Designing a minibinder against microsporidian POP5

The target is the ribonuclease P/MRP protein subunit POP5 from Microsporidia.

Target sequence: MVRQKMRYIAVRIRFEKERNISLETSLLPFLKAKLMDDYGVSGLSKAGHLSVVEYMKHCKIALIRCDVSGYKNLLFTLATIGELNGLKCSMSTIWVSGILKKAMKRILKYVNAEKSMAKAMSK

Starting minibinder sequence: GRSRLIVTIYRNKEVAKGAIEALFEYARLRNYSPSMRREREGDKPYAVASSESPDGKNYIELRLMDMSEEDLEEFQRLAERLQQ

Predicted complex (target, then binder):
Amino acid sequence: MVRQKMRYIAVRIRFEKERNISLETSLLPFLKAKLMDDYGVSGLSKAGHLSVVEYMKHCKIALIRCDVSGYKNLLFTLATIGELNGLKCSMSTIWVSGILKKAMKRILKYVNAEKSMAKAMSK
Amino acid sequence: GRSRLIVTIYRNKEVAKGAIEALFEYARLRNYSPSMRREREGDKPYAVASSESPDGKNYIELRLMDMSEEDLEEFQRLAERLQQ
């Protein structure tokens, strides 16, 4: 029995304007389209079972899963995103892991660090 | 309009190598100009991989920071292989 190798990518999304936007249904089609635009059919095919595992809208972190053969192209495509749904934004990759649990642990660590910074600045 | 994007990668040579491959493939498919060079921030050397459109209006670079000298040499060799 051979396991399919996957990569889990945690991405922090910052919008120019404060908005509580749901990306759970729109992010995946957008990623597929941009990956196709950047790398063609071959690039999309290499991403395999591309999915948005979760979008944590309160902290604006997306957890994305793809096949190992396509994750390098996907990381590049993510880094070049400047707009979603007509809103200017930027993407920062927090973590890449072959193990979901490690990706989730890193997300929690990142969120806690952001909360500490925001609290210190509000004085 | 001009587009200039800078992506920074720290310490992880395997992530950096993958990003170089992805950038150079992106450039090749668009007939953009890929390049690899060394830069310095103070006394700290780092590598820059880039892709520039023929009209200069689309520019993307990867700054590969906190890498060992051996890694920087490896990045250069990789870029050379990718440009054949």

Every structure and every effect on binding described here comes from computation, and none has been measured.

In the first round we change the binder's Arg30 to Asn. This arginine, in the first helix, rests against the target's Asp38 and hydrogen bonds to the backbone of Asp37 and Asp38. The substitution is predicted to be severely damaging. The variant has no reliable placement on the target, so its contacts are unknown, but asparagine is probably too short to reach that backbone.

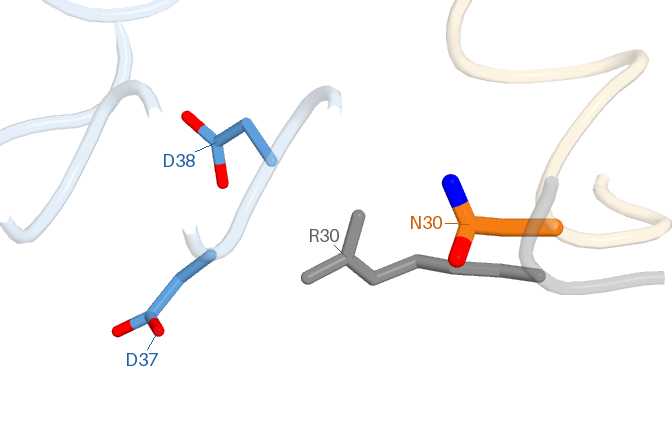
Arg30 to Asn beside the target's Asp37 and Asp38, with the old side chain gray, the new one orange and target residues blue. In every panel, a dashed line is a polar contact in that particular model; some don't hold up in repeat predictions, and the text doesn't count them.

We return to the starting sequence, our working design, and change Glu25 to Asp. The glutamate sits in the same helix and lies against the target's Tyr39. Predicted binding is sharply reduced, and no dependable complex emerges. Aspartate keeps the charge with one carbon fewer, so negative charge alone seems insufficient here.

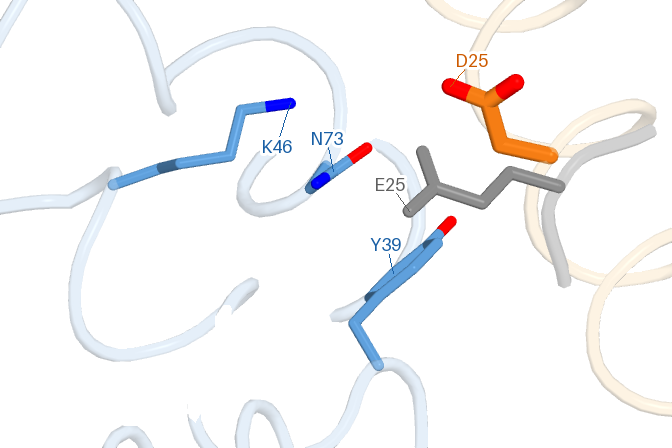
Glu25 to Asp, with the target's Tyr39, Lys46 and Asn73.

Next comes Glu25 to Tyr, putting a ring where the glutamate meets the target's Tyr39. The modelled interaction gets much weaker, leaving the binder's position uncertain. Aromatic rings can pair well, but this one may be too rigid for the space.

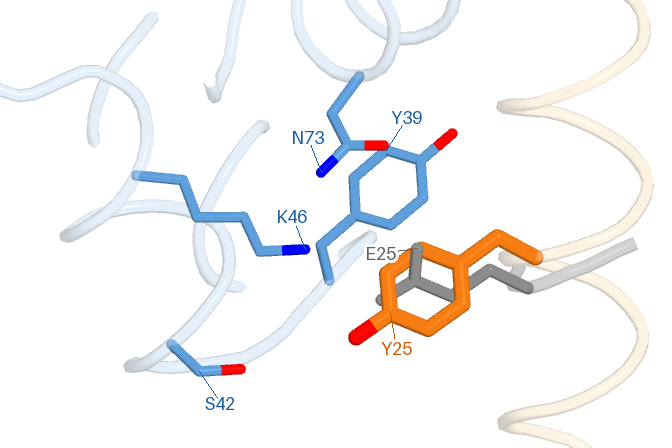
Glu25 to Tyr, with the target's Tyr39, Ser42, Lys46 and Asn73.

Round four takes Arg30 to Tyr, replacing the side chain that bonds to the target backbone at Asp37 and Asp38. This variant is predicted to bind far more weakly and finds no convincing placement. Tyrosine can donate a hydrogen bond, but it lacks arginine's flexibility and positive charge, either of which could matter beside these aspartates.

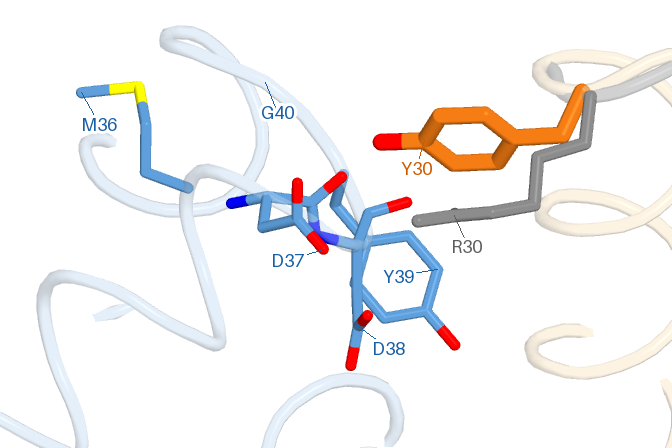
Arg30 to Tyr, overlaid on the earlier design's pose, with target residues Met36 to Gly40.

We move to the binder's fourth strand for Ile60 to Leu. The isoleucine touches the target's Phe76. The substitution is predicted to be damaging, and the way the partners meet becomes unclear. These side chains are equal in size, so shape is the likely issue: isoleucine branches close to the backbone, which suits a strand and may position it better against the ring.

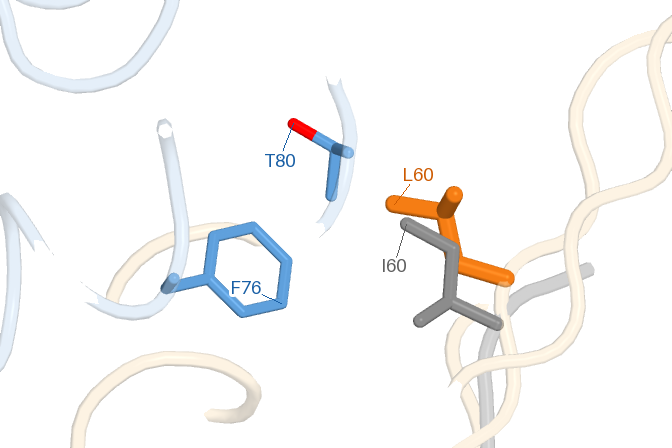
Ile60 to Leu, with the target's Phe76 and Thr80.

Back in the helix, we try Tyr26 to Lys. This tyrosine nestles against the target's Asp38, Tyr39 and Phe76. Predicted binding is greatly reduced, with no trustworthy arrangement to inspect. Lysine might complement the aspartate, but its thin, charged chain is probably a poor replacement for a broad ring among aromatic neighbours.

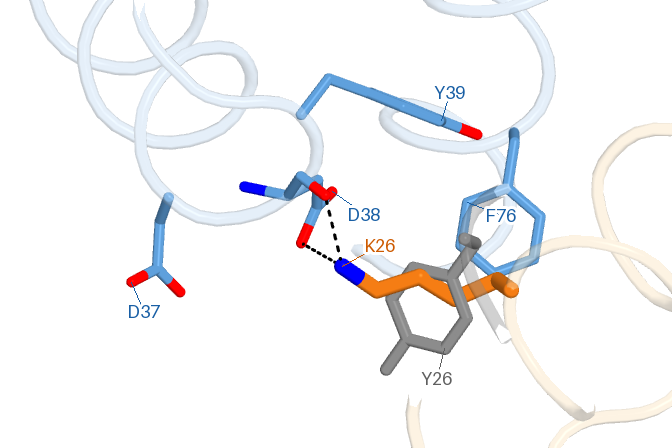
Tyr26 to Lys, with the target's Asp37, Asp38, Tyr39 and Phe76.

Round seven is Leu23 to Phe, at another helix position that contacts the target's Phe76. The modelled interaction gets weaker. The new ring still touches Phe76, so the contacts alone do not explain the decline. Perhaps leucine already fills the available room.

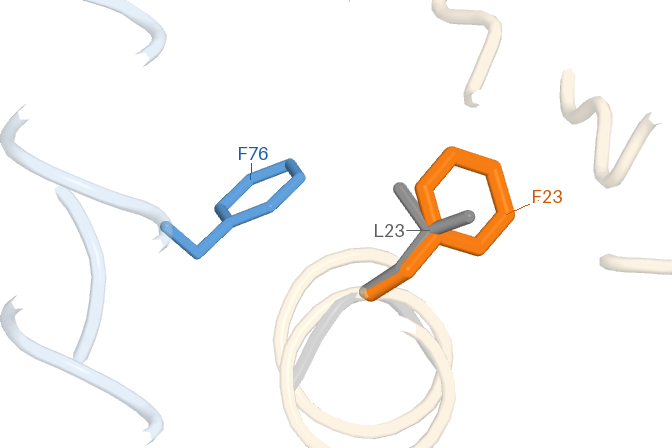
Leu23 to Phe, with the target's Phe76.

One position earlier, we change Ala22 to Leu. The alanine touches the target's Phe76, and its backbone hydrogen bonds to the target's Tyr39. The substitution is predicted to be highly damaging, and the complex is no longer well defined. A backbone hydrogen bond requires a close approach, which a bulky side chain would plausibly obstruct.

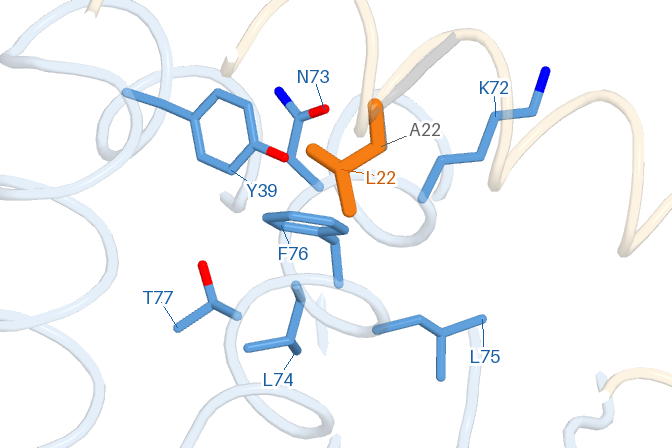
Ala22 to Leu, overlaid on the earlier design's pose, with the target's Tyr39 and Lys72 to Thr77.

Now we take Glu25 to Ser, placing a small polar group where the glutamate leans on the target's Tyr39. The variant is predicted to bind much more weakly, with no secure placement. Serine, like aspartate, may simply be too short.

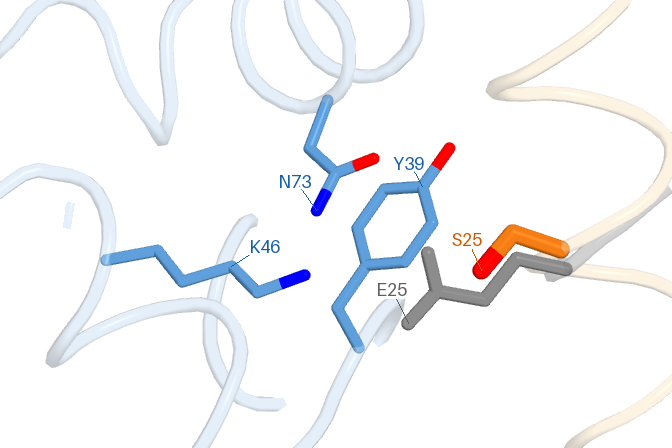
Glu25 to Ser, with the target's Tyr39, Lys46 and Asn73.

With Glu25 to Lys, we reverse the charge of that same neighbour of the target's Tyr39. Predicted binding is again heavily reduced, and the binder's location is uncertain. Length alone therefore seems insufficient too. The target's Lys46 is nearby, and the lysine may meet its like charge without making a compensating contact.

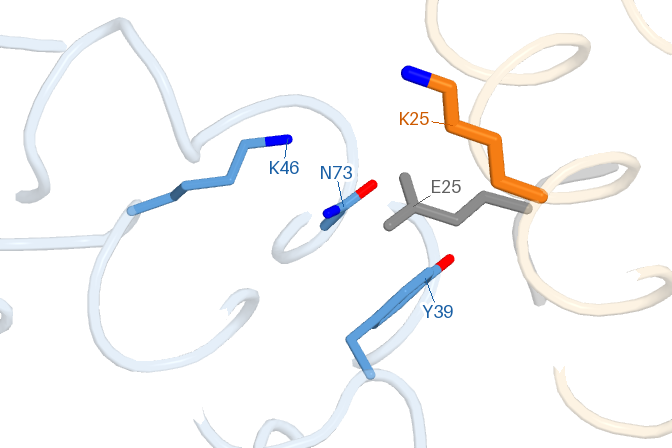
Glu25 to Lys, overlaid on the earlier design's pose, with the target's Tyr39, Lys46 and Asn73.

Round eleven changes Met67 to Gln, in a binder loop that has no persistent contact with the target. The substitution is predicted to be advantageous, and it joins the working design. Glutamine makes no lasting contact either, so the interface does not explain the gain. A polar side chain may just suit the loop better.

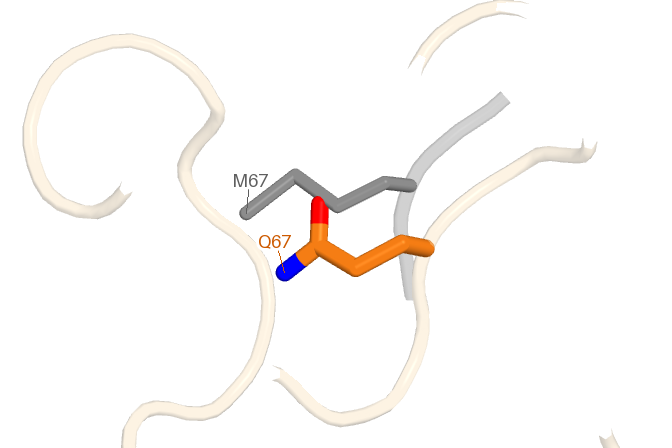
Met67 to Gln, with no target residue near enough to be drawn.

On that background we change Ile9 to Phe. The isoleucine, in the first strand, does not consistently touch the target. The modelled interaction gets much stronger, and we carry Phe9 forward. Its ring reaches the target's Ala79 and Thr93. Elsewhere, the binder's Val15 now meets the target's Leu75 and Val96, and its Glu21 settles against the target's Lys72, while a salt bridge from its Glu25 to the target's Lys46 is lost. The larger side chain probably fills a gap and extends the nonpolar interface toward the target's strand.

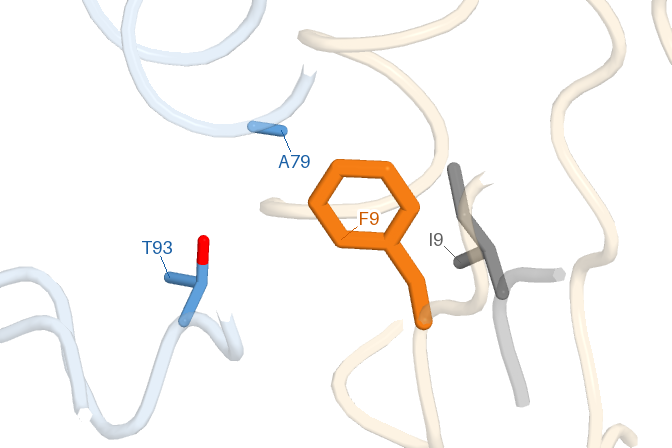
Ile9 to Phe, with the target's Ala79 and Thr93.

Next is Leu62 to Arg, in the fourth strand, where leucine only grazes the target's Phe76. This variant is predicted to bind far more weakly, so we keep leucine. Arginine does make fuller contact with Phe76, but the binder's Val15 leaves the target's Leu75 and Val96, and its Glu21 no longer lies snugly against the target's Lys72. A long, charged side chain in this hydrophobic patch probably disturbs the fit around it.

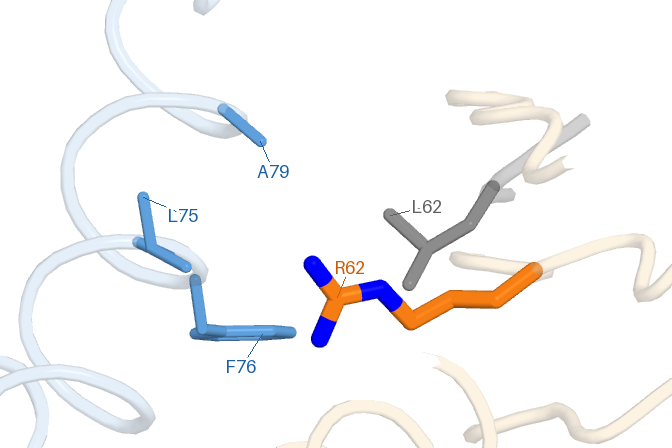
Leu62 to Arg, with the target's Leu75, Phe76 and Ala79.

In round fourteen we change Ala22 to Gly, removing the methyl group that touches the target's Phe76, next to the backbone bond to its Tyr39. Predicted binding is improved, and Gly22 enters the working design. The bond to Tyr39 remains, although the Phe76 contact goes. The binder's Asn12 gains a hydrogen bond to the backbone of the target's Ile94, and its Val15 moves from the target's Leu75 and Val96 to Thr93. Glycine usually costs a helix some stability, but here it may let the binder settle more closely, which would also account for the result with leucine.

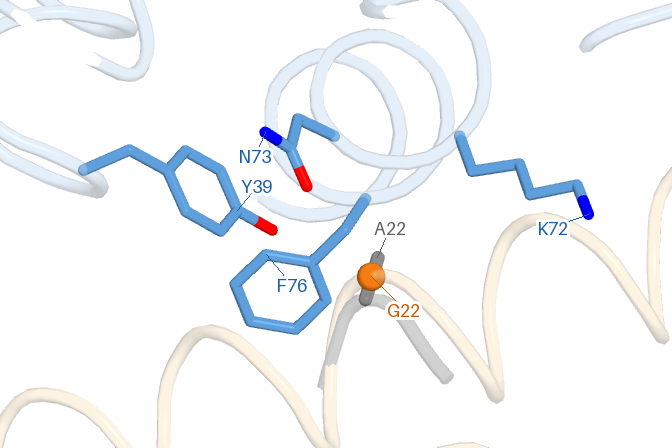
Ala22 to Gly, with the target's Tyr39, Lys72, Asn73 and Phe76.

A turn earlier in the helix, we try Gly18 to Pro. The glycine just brushes the target's Lys72 and Leu75. Predicted binding is essentially unchanged, and glycine stays. Proline rests against the target's Tyr71, Lys72 and Leu75, but that added contact may be offset by the strain proline can put on a helix.

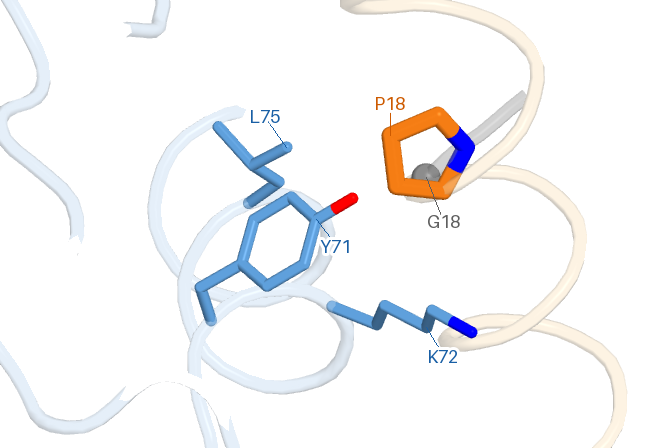
Gly18 to Pro, with the target's Tyr71, Lys72 and Leu75.

Then we change Arg30 to Ser, shortening the side chain that holds the target backbone at Asp37 and Asp38. The modelled interaction gets much weaker, and the substitution is dropped. Serine makes no sustained contact and the binder shifts, with its Phe9 leaving the target's Ala79 and its Asn12 losing the bond to the target's Ile94. This suggests that a long side chain at position 30 anchors the whole arrangement.

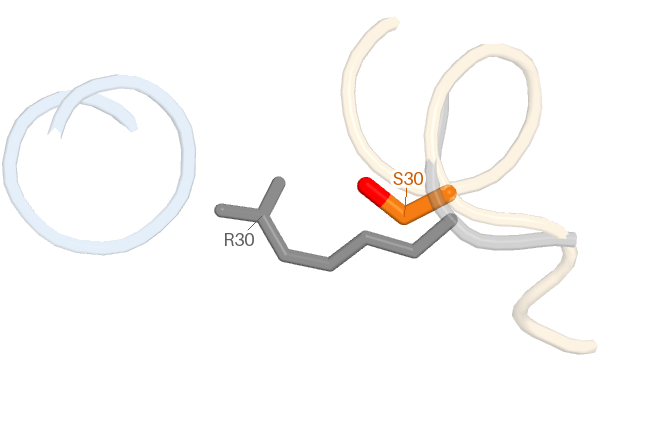
Arg30 to Ser, with the old binder overlaid on the new pose and no target residue near enough to be drawn.

Round seventeen is Arg30 to Lys, again at the link to the target's Asp37 and Asp38. The substitution is predicted to be tolerated, with no clear gain, so arginine remains. Lysine still lies against Asp38 and bonds to the backbone of Asp37, though not to that of Asp38. A long, flexible, positive side chain appears to supply most of what this site needs.

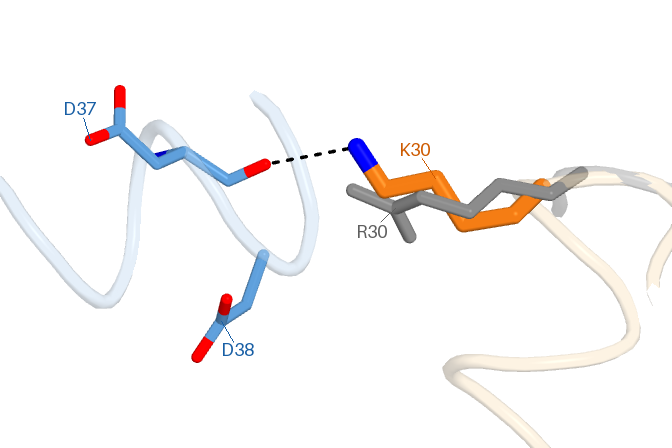
Arg30 to Lys, with the target's Asp37 and Asp38.

We revisit the binder's contact with the target's Tyr39 through Glu25 to Arg. Predicted binding is about the same, and we retain glutamate. Arginine gives up the Tyr39 contact and comes close to the like charge of the target's Lys46, but it hydrogen bonds to the target's Asn73, which may compensate. The earlier substitutions here were made on the starting design, so the contrast with lysine could reflect the background as well as the side chain.

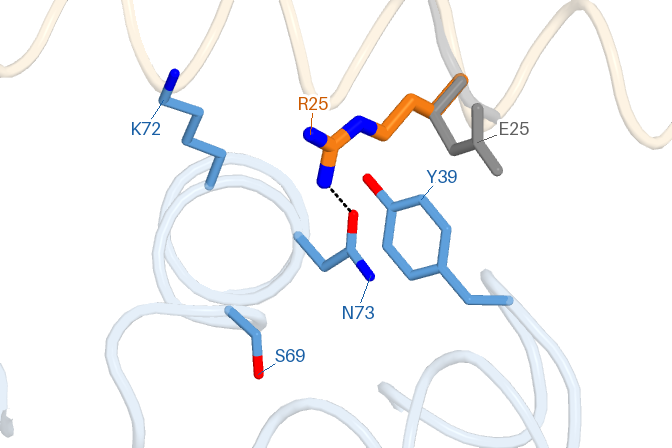
Glu25 to Arg, with the target's Tyr39, Ser69, Lys72 and Asn73.

Round nineteen tries Arg30 to Tyr on the current working design, where arginine still bonds to the target backbone at Asp37 and Asp38. The variant is predicted to bind more weakly, though the drop is smaller than in round four, and we keep arginine. Tyrosine preserves those bonds and the contact with Asp38, yet the binder's Asn12 loses its bond to the target's Ile94. The stiff ring may reach the site only by tilting the binder, and the missing positive charge may also count.

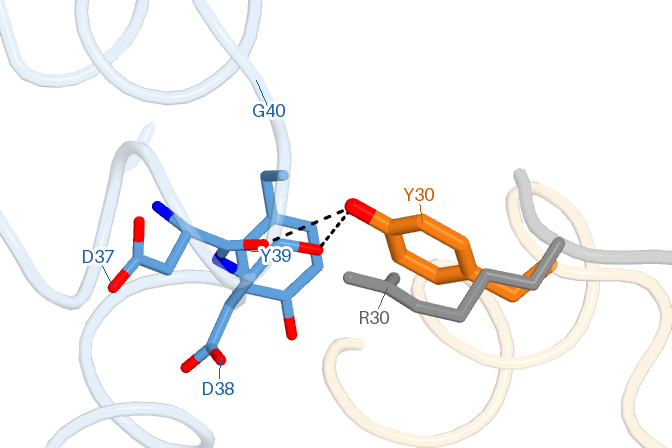
Arg30 to Tyr, with the target's Asp37, Asp38, Tyr39 and Gly40.

The best design overall combines Met67 to Gln, Ile9 to Phe and Ala22 to Gly. It is predicted to bind far more tightly than the starting design, with a well-defined modelled interface.

Final sequence: GRSRLIVTFYRNKEVAKGAIEGLFEYARLRNYSPSMRREREGDKPYAVASSESPDGKNYIELRLMDQSEEDLEEFQRLAERLQQ

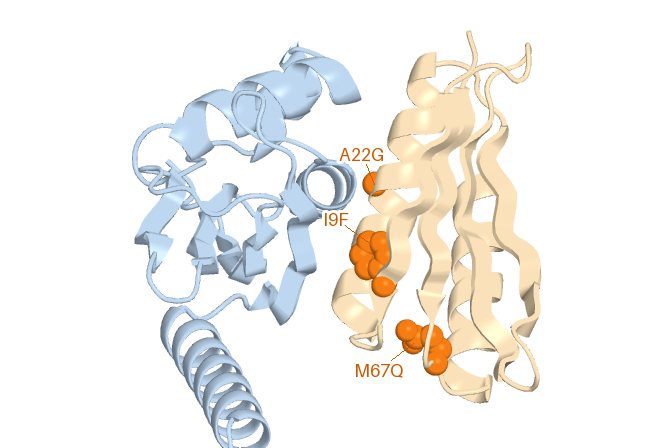
The final complex, with the target pale blue, the binder pale orange and the side chains that differ from the start shown as orange spheres.

So what does POP5 want from a binder? The predictions favor close nonpolar packing along the target helix that carries Phe76, Ala79 and Thr80. The binder's Leu23, Tyr26 and Ile60 surround Phe76, and each does better than the one alternative tried. The binder's Phe9 and Val7 cover Ala79, and its Leu5 meets Thr80, with the large ring at position 9 bringing the biggest predicted gain. Alongside, the binder's Val15 lies against the target's Thr93 and Trp95, its Asn12 bonds to the backbone of the target's Ile94, and its Glu21 forms a salt bridge with the target's Lys72. Those three positions, like Leu5 and Val7, remain untested.

Around the target's Asp37 to Tyr39, the predictions favor the smallest possible residue at binder position 22, whose backbone bonds to Tyr39, and a long, positive donor at position 30, either arginine or lysine. The binder's Glu25, Tyr26 and Leu29 flank Tyr39, and arginine is the only tolerated replacement found for Glu25. Away from the interface, glutamine is preferred to methionine at position 67.

The predictions argue against bulk at binder positions 22 and 23, short or aromatic side chains at 25 and 30, lysine at 25 or 26, leucine at 60 and arginine at 62. They favor an added contact when it suits the overall fit, since touching more of the target does not by itself improve predicted binding.